User: A phenylalanine in one loop of my target, a DUF2199 domain-containing protein from Mucilaginibacter, is surrounded by side chains from both chains of an antibody Fv.

Target: MGAFNILKTEIPCINCNKLFPVEIQFKFGFKRQLKYQLYEKIIRTDGEDKGKGDIGAPNLPAVNVYGIAENAVCPYCSFFNPEEFDIRVEYDVLKKVNVMKDYQRYLSGNEGNYYEI

Starting Fv: VH: EVQLQESGPSLVKPSQTLSLTCSVTGDSVSKGTWSWIRKFPGNKLEYMGYILQDGRIVYHPSLKSRISITRDTSKNQYYLQLNSVTTEDTATYYCARIQRNYWGQGTSVTVSS VL: DIVLTQSPATLSVTPGDSVSLSCRASQSVITNLHWYQQKSHESPRLLIKYASLRVSGIPSRFSGSGSGTDFTLSINSVETEDFGMYFCQQLFSAPLTFGGGTKLEIK

In silico complex, binder last:
Amino acid sequence: MGAFNILKTEIPCINCNKLFPVEIQFKFGFKRQLKYQLYEKIIRTDGEDKGKGDIGAPNLPAVNVYGIAENAVCPYCSFFNPEEFDIRVEYDVLKKVNVMKDYQRYLSGNEGNYYEI
Amino acid sequence: EVQLQESGPSLVKPSQTLSLTCSVTGDSVSKGTWSWIRKFPGNKLEYMGYILQDGRIVYHPSLKSRISITRDTSKNQYYLQLNSVTTEDTATYYCARIQRNYWGQGTSVTVSS
Amino acid sequence: DIVLTQSPATLSVTPGDSVSLSCRASQSVITNLHWYQQKSHESPRLLIKYASLRVSGIPSRFSGSGSGTDFTLSINSVETEDFGMYFCQQLFSAPLTFGGGTKLEIK
């Protein structure tokens, strides 16, 4: 288990449709427990170590990044929402989050961290 | 690798308190939801209760008057207390983090004179 | 309490048969329903989460479907290691509940 980054965002509860905050852990880019919001660009290492320890090549046109929340219980209705997500990243920009639909795509490589679209 | 292990007595007398410990390695009990579940003779499962990440606790209503679930984040453990047991509490007891499919091996508890 | 009724209680089949196991909820749980397998002397094993999402490592012969009150676990071409108990479990509202189980046994 290496370090991971955190995407702070809101998701709609499947049961009550209210948006609630979640923290989604992911491994993509420079992994130093960095905290992101949607529409931010993934930070990459600079200098002689540029890209060496980073996950994924920089500026890929479109990828889904594996995300997992430690808690997705709706604070309003106590519904147990799914905890695994597809994080869409385009040219290193965090675009959107969806409940994961196809686990098999992550089994194709990249240690399960992401797949290219 | 995440491991959960139940520990406690295998035999408890009626009217006594059953106390079980779940020891967790590879994950933190301060994160997510942690549960106690039991399986009766006859293969019936009961979800006894759980402790949420923020510390709120939810109990099965039929047990609410005699159950207690607590945690100790410094030891990375959480606990079940079941007061005033009867022979109907004879079961295999599991600790679990069900959203991640982490289960202990189960511990068999018999309530008998 | 949301009651989950599983049927049949026992299903006797020959390896290679395809089967469907039913779970019916007393009120809608939307898709907040899991399927478990439990073999003798083992802990429950999560097969399907949220009605239809196969857990990583579960063979593709297992699939789940349904929403609301009616849910089905399907096993295409049963293998000898599939015999055992199957439980559904709802995560829609407290108290969380399990179904009574279906025993899958060799004919």

How is the site arranged?

Reply: That residue is Phe80, which lies against HC Thr33, Tyr50 and Gln99 and LC Tyr50, Leu91 and Leu96. The acidic Glu70, Glu83 and Glu84 pair with basic side chains of the Fv. Antibody residues carry HC (heavy chain) or LC (light chain), unlabelled ones are the target's, and numbering is sequential along each chain. All structures and binding outcomes here are computed, and none is measured.

User: HC Thr33 rests against Phe80. What does HC T33R do?

Reply: Predicted affinity is lower, so the starting Fv remains the working design. HC Arg33 forms a salt bridge with Glu83, but the Fv binds in a different pose. The long, charged side chain probably fits poorly beside the ring.

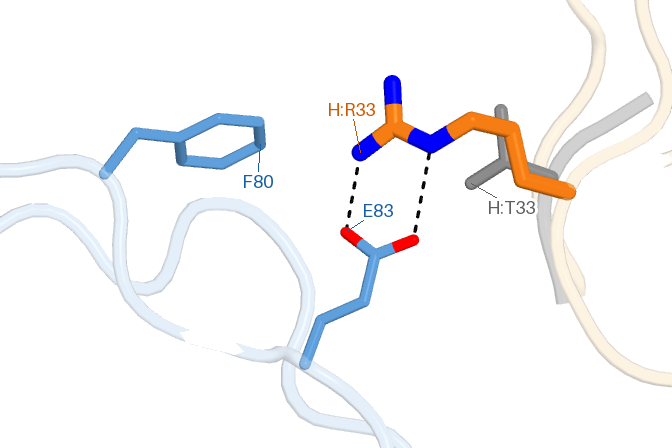
HC T33R near Phe80 and Glu83, with the old binder laid onto the new pose; the old side chain is gray, the new one orange and the target blue. Each close-up shows one of several predicted models, with close polar atoms joined by dashes; the description keeps to bonds found in a majority of the models.

User: What about HC R100H/LC N32Q? HC Arg100 touches Ile68, hydrogen-bonds to the Ala69 backbone and pairs with Glu70 and Glu83. LC Asn32 touches Phe79 and bonds to the Phe80 backbone.

Reply: This pair is expected to enhance affinity and becomes the working design. HC His100 keeps only a hydrogen bond to Glu83, while LC Gln32 preserves the old contacts. HC Lys31 replaces HC Arg97 in a salt bridge with Glu70, and LC Leu53 meets Asp102. These shifts don't clearly explain the gain or single out either mutation.

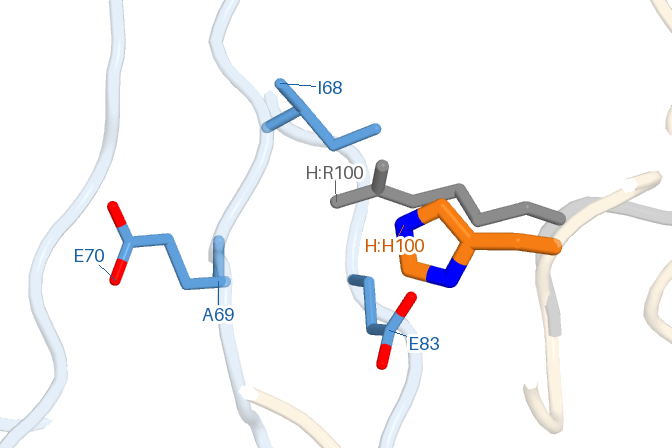
HC R100H with Ile68, Ala69, Glu70 and Glu83.

User: HC Tyr50 lies against Phe80, and LC Lys49, in the framework, pairs with Glu84. How does HC Y50W/LC K49R fare?

Reply: Predicted affinity is far lower, and the pair is dropped. No reliable binding arrangement emerges. Both side chains grow, so crowding is plausible, but this step can't say which is responsible.

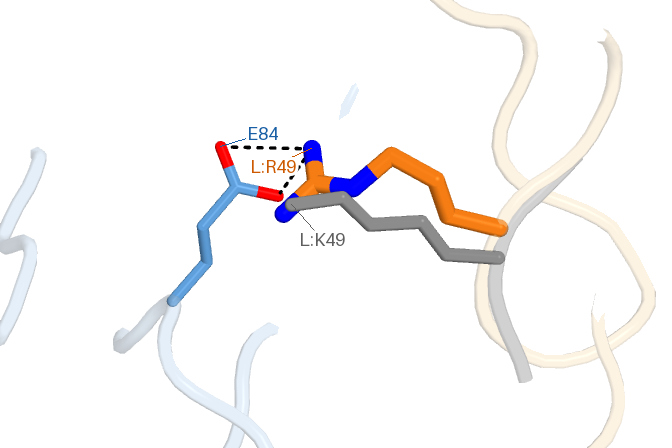
LC K49R with Glu84.

User: And LC Q32L, where the glutamine touches Phe79 and bonds to the Phe80 backbone?

Reply: It is expected to reduce affinity sharply, so LC Gln32 stays. The model cannot place the Fv with confidence. Leucine's side chain can't hydrogen-bond, which suggests that the amide's link to the backbone matters.

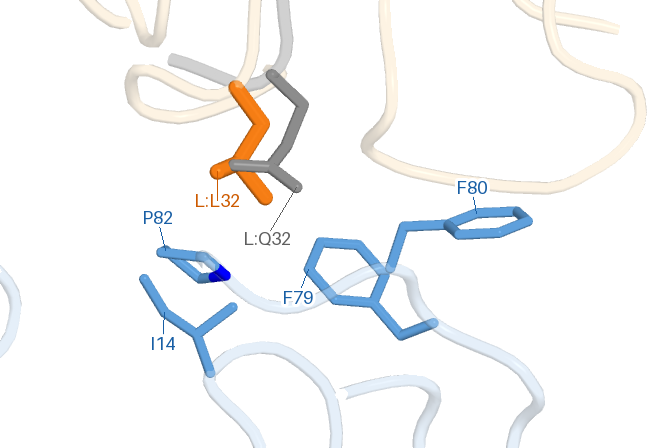
LC Q32L with Ile14, Phe79, Phe80 and Pro82.

User: HC Leu52, in CDR-H2, touches Val73. What happens with HC L52F?

Reply: Predicted affinity is higher, and the mutation joins the working design. HC Phe52 keeps Val73 and also reaches Ser78 and Phe80. The broad ring likely covers surface that leucine leaves open.

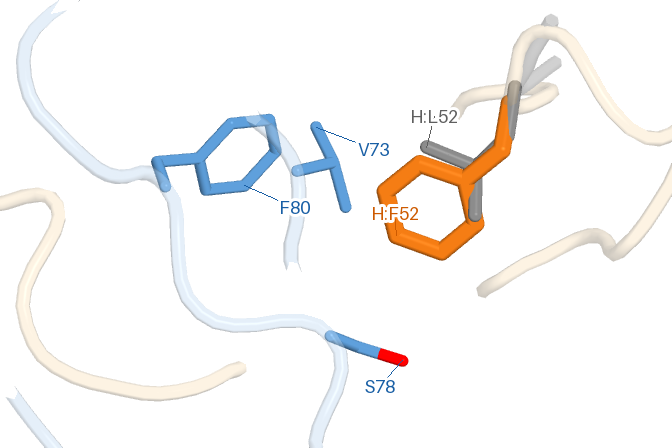
HC L52F with Val73, Ser78 and Phe80.

User: LC Leu96, in CDR-L3, sits against Phe80. What does LC L96H give?

Reply: Much lower predicted affinity, with no dependable pose, so the leucine is kept. A polar imidazole is probably a poor match for the nonpolar pocket around Phe80.

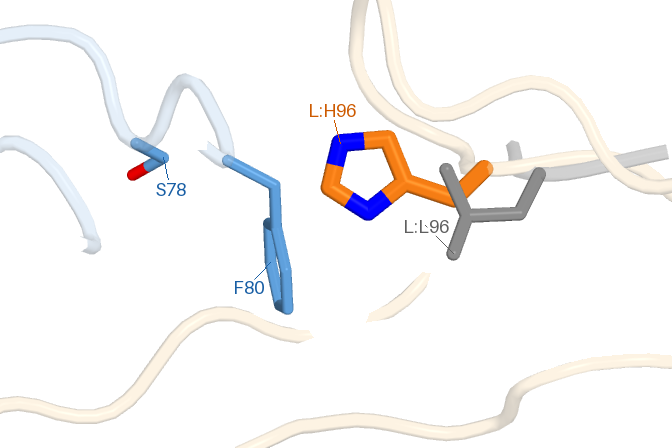
LC L96H with Ser78 and Phe80.

User: HC Gln99 touches Phe80 and Glu83 and bonds to the Asn81 backbone. What about HC Q99G?

Reply: Predicted affinity is about the same, and the working design stands. HC Gly99 makes no lasting contact, so the glutamine apparently adds little on balance.

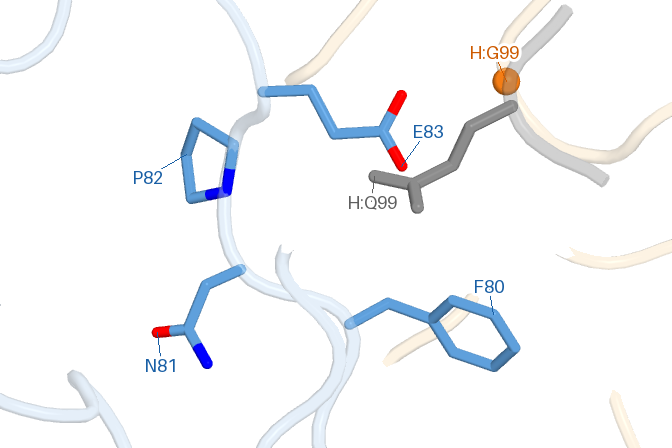
HC Q99G with Phe80, Asn81, Pro82 and Glu83.

User: What does LC Q32N do to the contacts with Phe79 and the Phe80 backbone?

Reply: Predicted affinity hardly moves, and LC Gln32 is retained. Asparagine makes both contacts, and LC Tyr50 gains one with Asn81. Either amide seems to serve, hinting that the earlier paired gain owes little to this position.

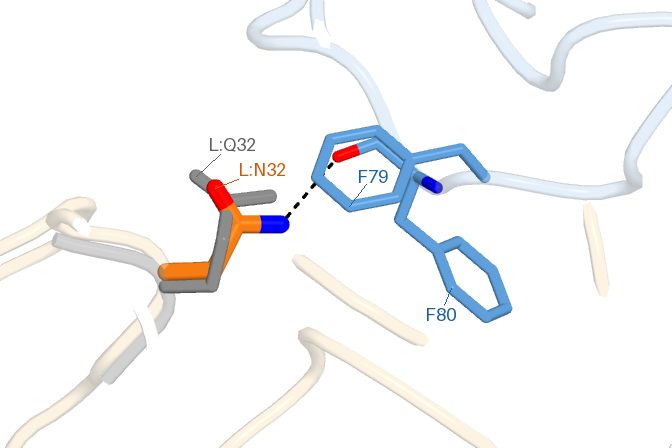
LC Q32N with Phe79 and Phe80.

User: HC Gly32, in CDR-H1, only grazes Glu70 and Asn71. How does HC G32E do?

Reply: It is expected to reduce affinity greatly and is set aside. No trustworthy pose results. A side chain may lack room here, and this one would also bring negative charge toward Glu70.

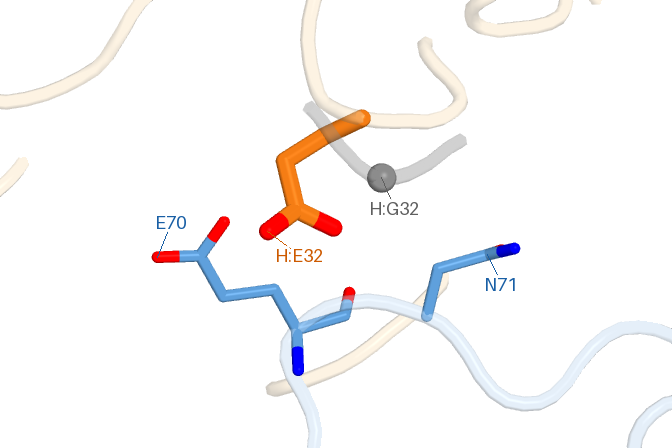
HC G32E near Glu70 and Asn71, with the variant laid onto the earlier design's pose.

User: What about HC Y50W alone, replacing the tyrosine against Phe80?

Reply: Predicted affinity is far lower, so HC Tyr50 stays. Tryptophan still touches Phe80, and the contacts don't explain the drop, though the larger ring may distort the pocket. This mutation could account for the earlier paired loss, leaving LC K49R unresolved.

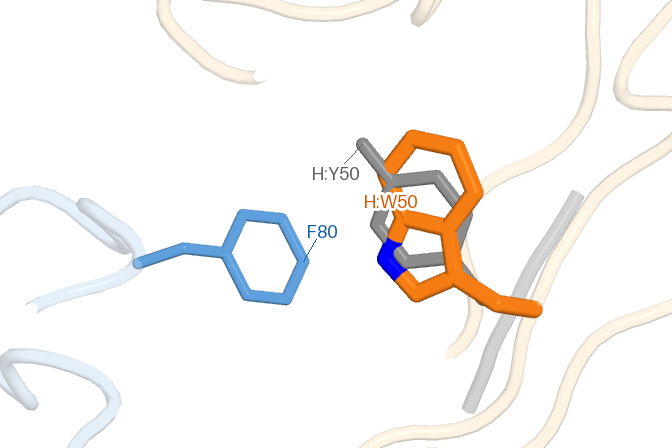
HC Y50W with Phe80.

User: In CDR-H3, HC Gln99 touches Phe80, Asn81 and Glu83, and HC His100 bonds to Glu83. What does HC Q99G/H100R do?

Reply: Together they are expected to enhance affinity, and both enter the working design. HC Gly99 only brushes Glu83, while HC Arg100 regains Ile68, the Ala69 backbone bond and the Glu83 salt bridge. HC Gly32 also forms a backbone-to-backbone hydrogen bond with Glu70. Glycine alone changes little, so it may help by giving the arginine room, but HC H100R is not tried separately.

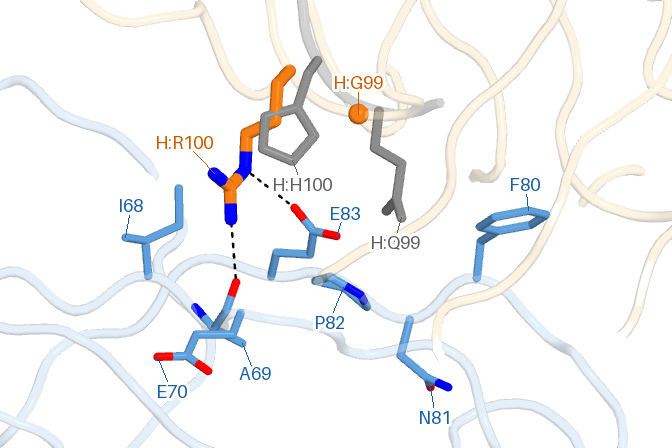
HC Q99G/H100R with Ile68, Ala69, Glu70 and Phe80 through Glu83.

User: HC Arg100 now holds Ile68, Ala69 and Glu83, and LC Leu53 touches Met100. What about HC R100L/LC L53N?

Reply: Predicted affinity is much lower, and neither is adopted. Both new residues lose steady contact with the target. The bonds from HC Gly32 to Glu70 and LC Tyr50 to Phe80 also go, although HC Arg56 meets Pro75 and LC Lys49 pairs with Glu83. Losing arginine's polar contacts is a likely cause, but either mutation could contribute.

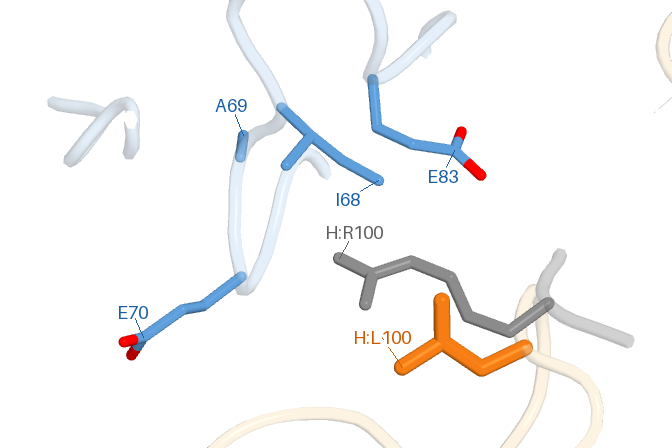
HC R100L with Ile68, Ala69, Glu70 and Glu83.

User: HC Tyr50 contacts Phe80, and LC Arg54 skims Tyr103. How does HC Y50F/LC R54K fare?

Reply: The pair leaves predicted affinity essentially unchanged and isn't carried forward. Both replacements keep those contacts, though LC Tyr50 loses its bond to the Phe80 backbone. At HC position 50, ring size seems to matter more than the hydroxyl.

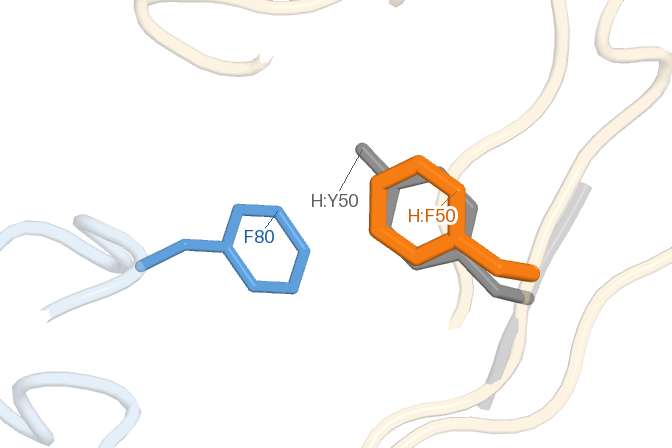
HC Y50F with Phe80.

User: LC Lys49 has a salt bridge with Glu84. What does LC K49E do?

Reply: It is expected to reduce affinity, so the lysine remains. LC Glu49 sits close to Glu84, probably turning attraction into repulsion. LC Ser56 gains a hydrogen bond to Tyr103, while HC Gly32 loses its bond to Glu70.

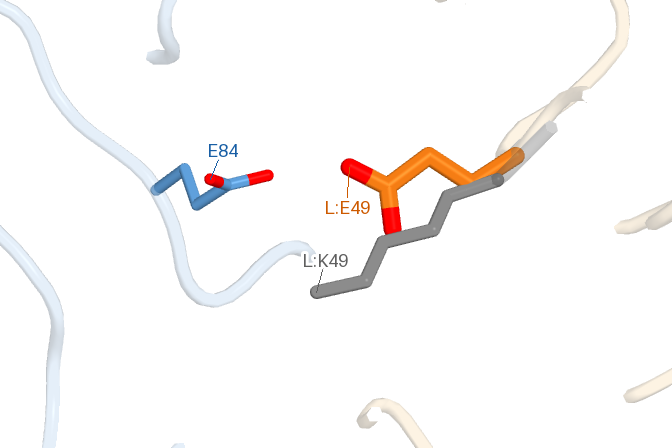
LC K49E with Glu84.

User: And HC F52Y, where the ring covers Val73, Ser78 and Phe80?

Reply: Predicted affinity is comparable, and HC Phe52 stays. Tyrosine touches the same residues, so the ring appears to do the work and the hydroxyl is simply tolerated.

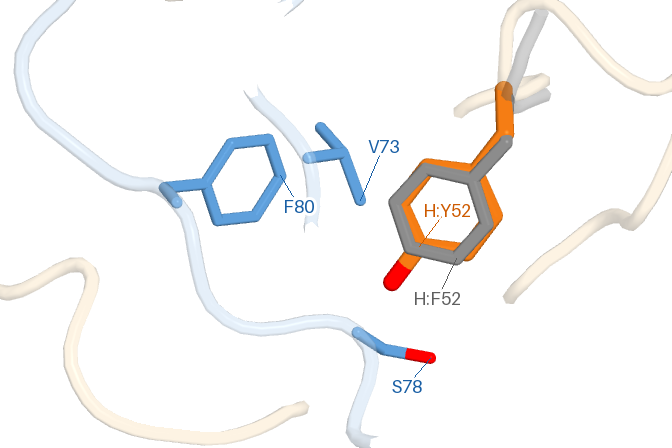
HC F52Y with Val73, Ser78 and Phe80.

User: HC Gly26 has no regular target contact, and LC Leu91 lies against Phe80. What about HC G26L/LC L91W?

Reply: Predicted affinity is lower, leaving the working design as it is. HC Leu26 stays clear of the target, while LC Trp91 touches Phe80 and Glu83. LC Tyr50 loses its bonds to the Phe80 and Asn81 backbone, and LC Ser56 leaves Tyr103. The bulky indole may displace CDR-L2, though neither mutation is isolated.

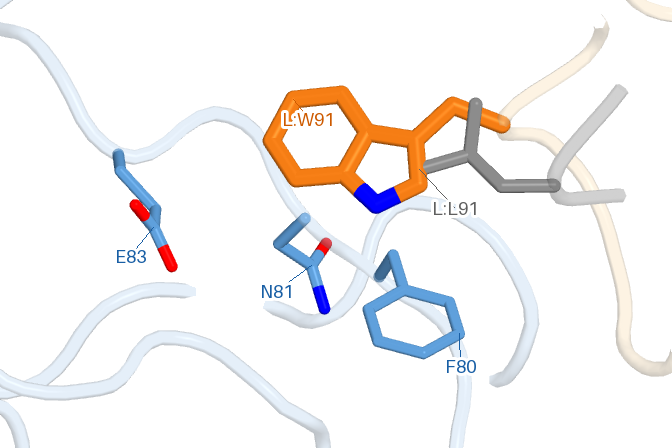
LC L91W with Phe80, Asn81 and Glu83.

User: HC Gly32 bonds to the Glu70 backbone, and LC Lys49 pairs with Glu84. What does HC G32N/LC K49I give?

Reply: A large reduction in affinity is expected, so both are discarded. HC Asn32 only grazes Glu70 and Asn71, and LC Ile49 scarcely reaches Glu84. HC Lys31 lets go of Glu70, and HC Gln53 trades packing against Asn71 for a hydrogen bond. Crowding at the glycine and the lost charge pair are both plausible causes.

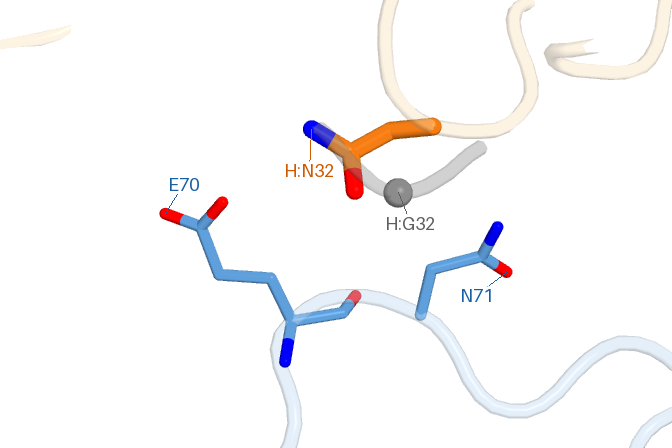
HC G32N with Glu70 and Asn71.

User: HC Lys31 rests against Glu70 and forms a salt bridge with it. What about HC K31N?

Reply: Predicted affinity is similar, and the lysine is kept. HC Asn31 still touches Glu70, and HC Arg97 and Arg100 take over the salt bridging. That may offset both the lost HC Gly32 bond and the approach of the acidic HC Asp27 to Glu70.

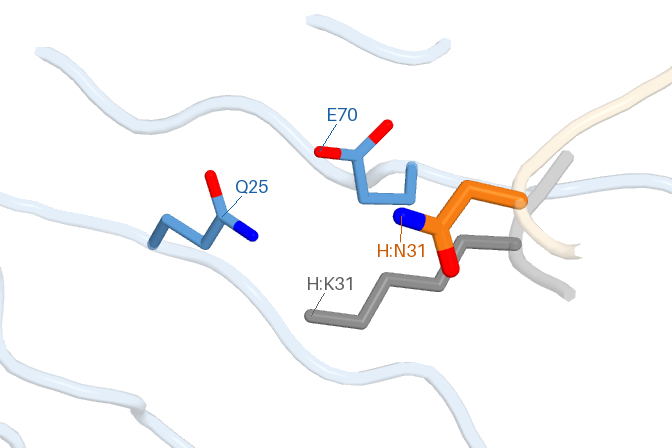
HC K31N with Gln25 and Glu70.

User: Which design comes out best?

Reply: The working design, which differs from the start by HC L52F/Q99G and LC N32Q, with HC Arg100 restored. Its predicted affinity is far higher than the starting Fv's, and its interface is modelled with confidence.

Final Fv: VH: EVQLQESGPSLVKPSQTLSLTCSVTGDSVSKGTWSWIRKFPGNKLEYMGYIFQDGRIVYHPSLKSRISITRDTSKNQYYLQLNSVTTEDTATYYCARIGRNYWGQGTSVTVSS VL: DIVLTQSPATLSVTPGDSVSLSCRASQSVITQLHWYQQKSHESPRLLIKYASLRVSGIPSRFSGSGSGTDFTLSINSVETEDFGMYFCQQLFSAPLTFGGGTKLEIK

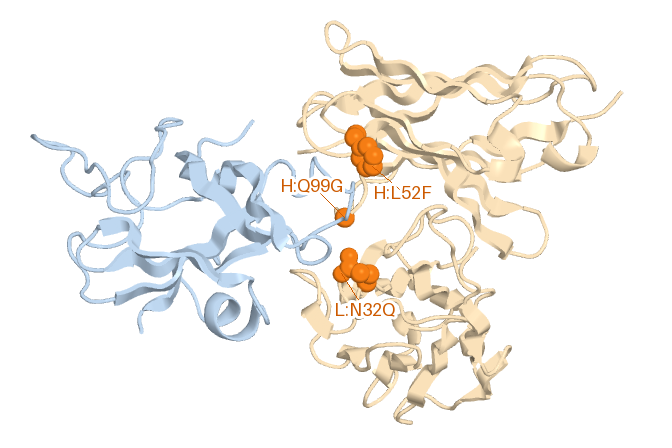
The whole final complex, with the target pale blue, the binder pale orange and side chains that differ from the start as orange spheres.

User: What does this target want from a binder?

Reply: The predictions favor a close-fitting, largely nonpolar pocket for Phe80: threonine at HC position 33, tyrosine or phenylalanine at HC 50 and 52, and leucine at LC 91 and 96. An amide at LC 32 bonds to the Phe80 backbone, as LC Tyr50 also does.

Around the pocket, they favor positive charge facing the glutamates: LC Lys49 for Glu84, and HC Arg100, alongside HC Gly99, for Glu83. Glu70 suits glycine at HC 32 and a nearby basic partner, which need not be HC Lys31.

They disfavor tryptophan at HC 50 and possibly LC 91, arginine at HC 33, histidine at LC 96, leucine at LC 32, and glutamate at HC 32 or LC 49.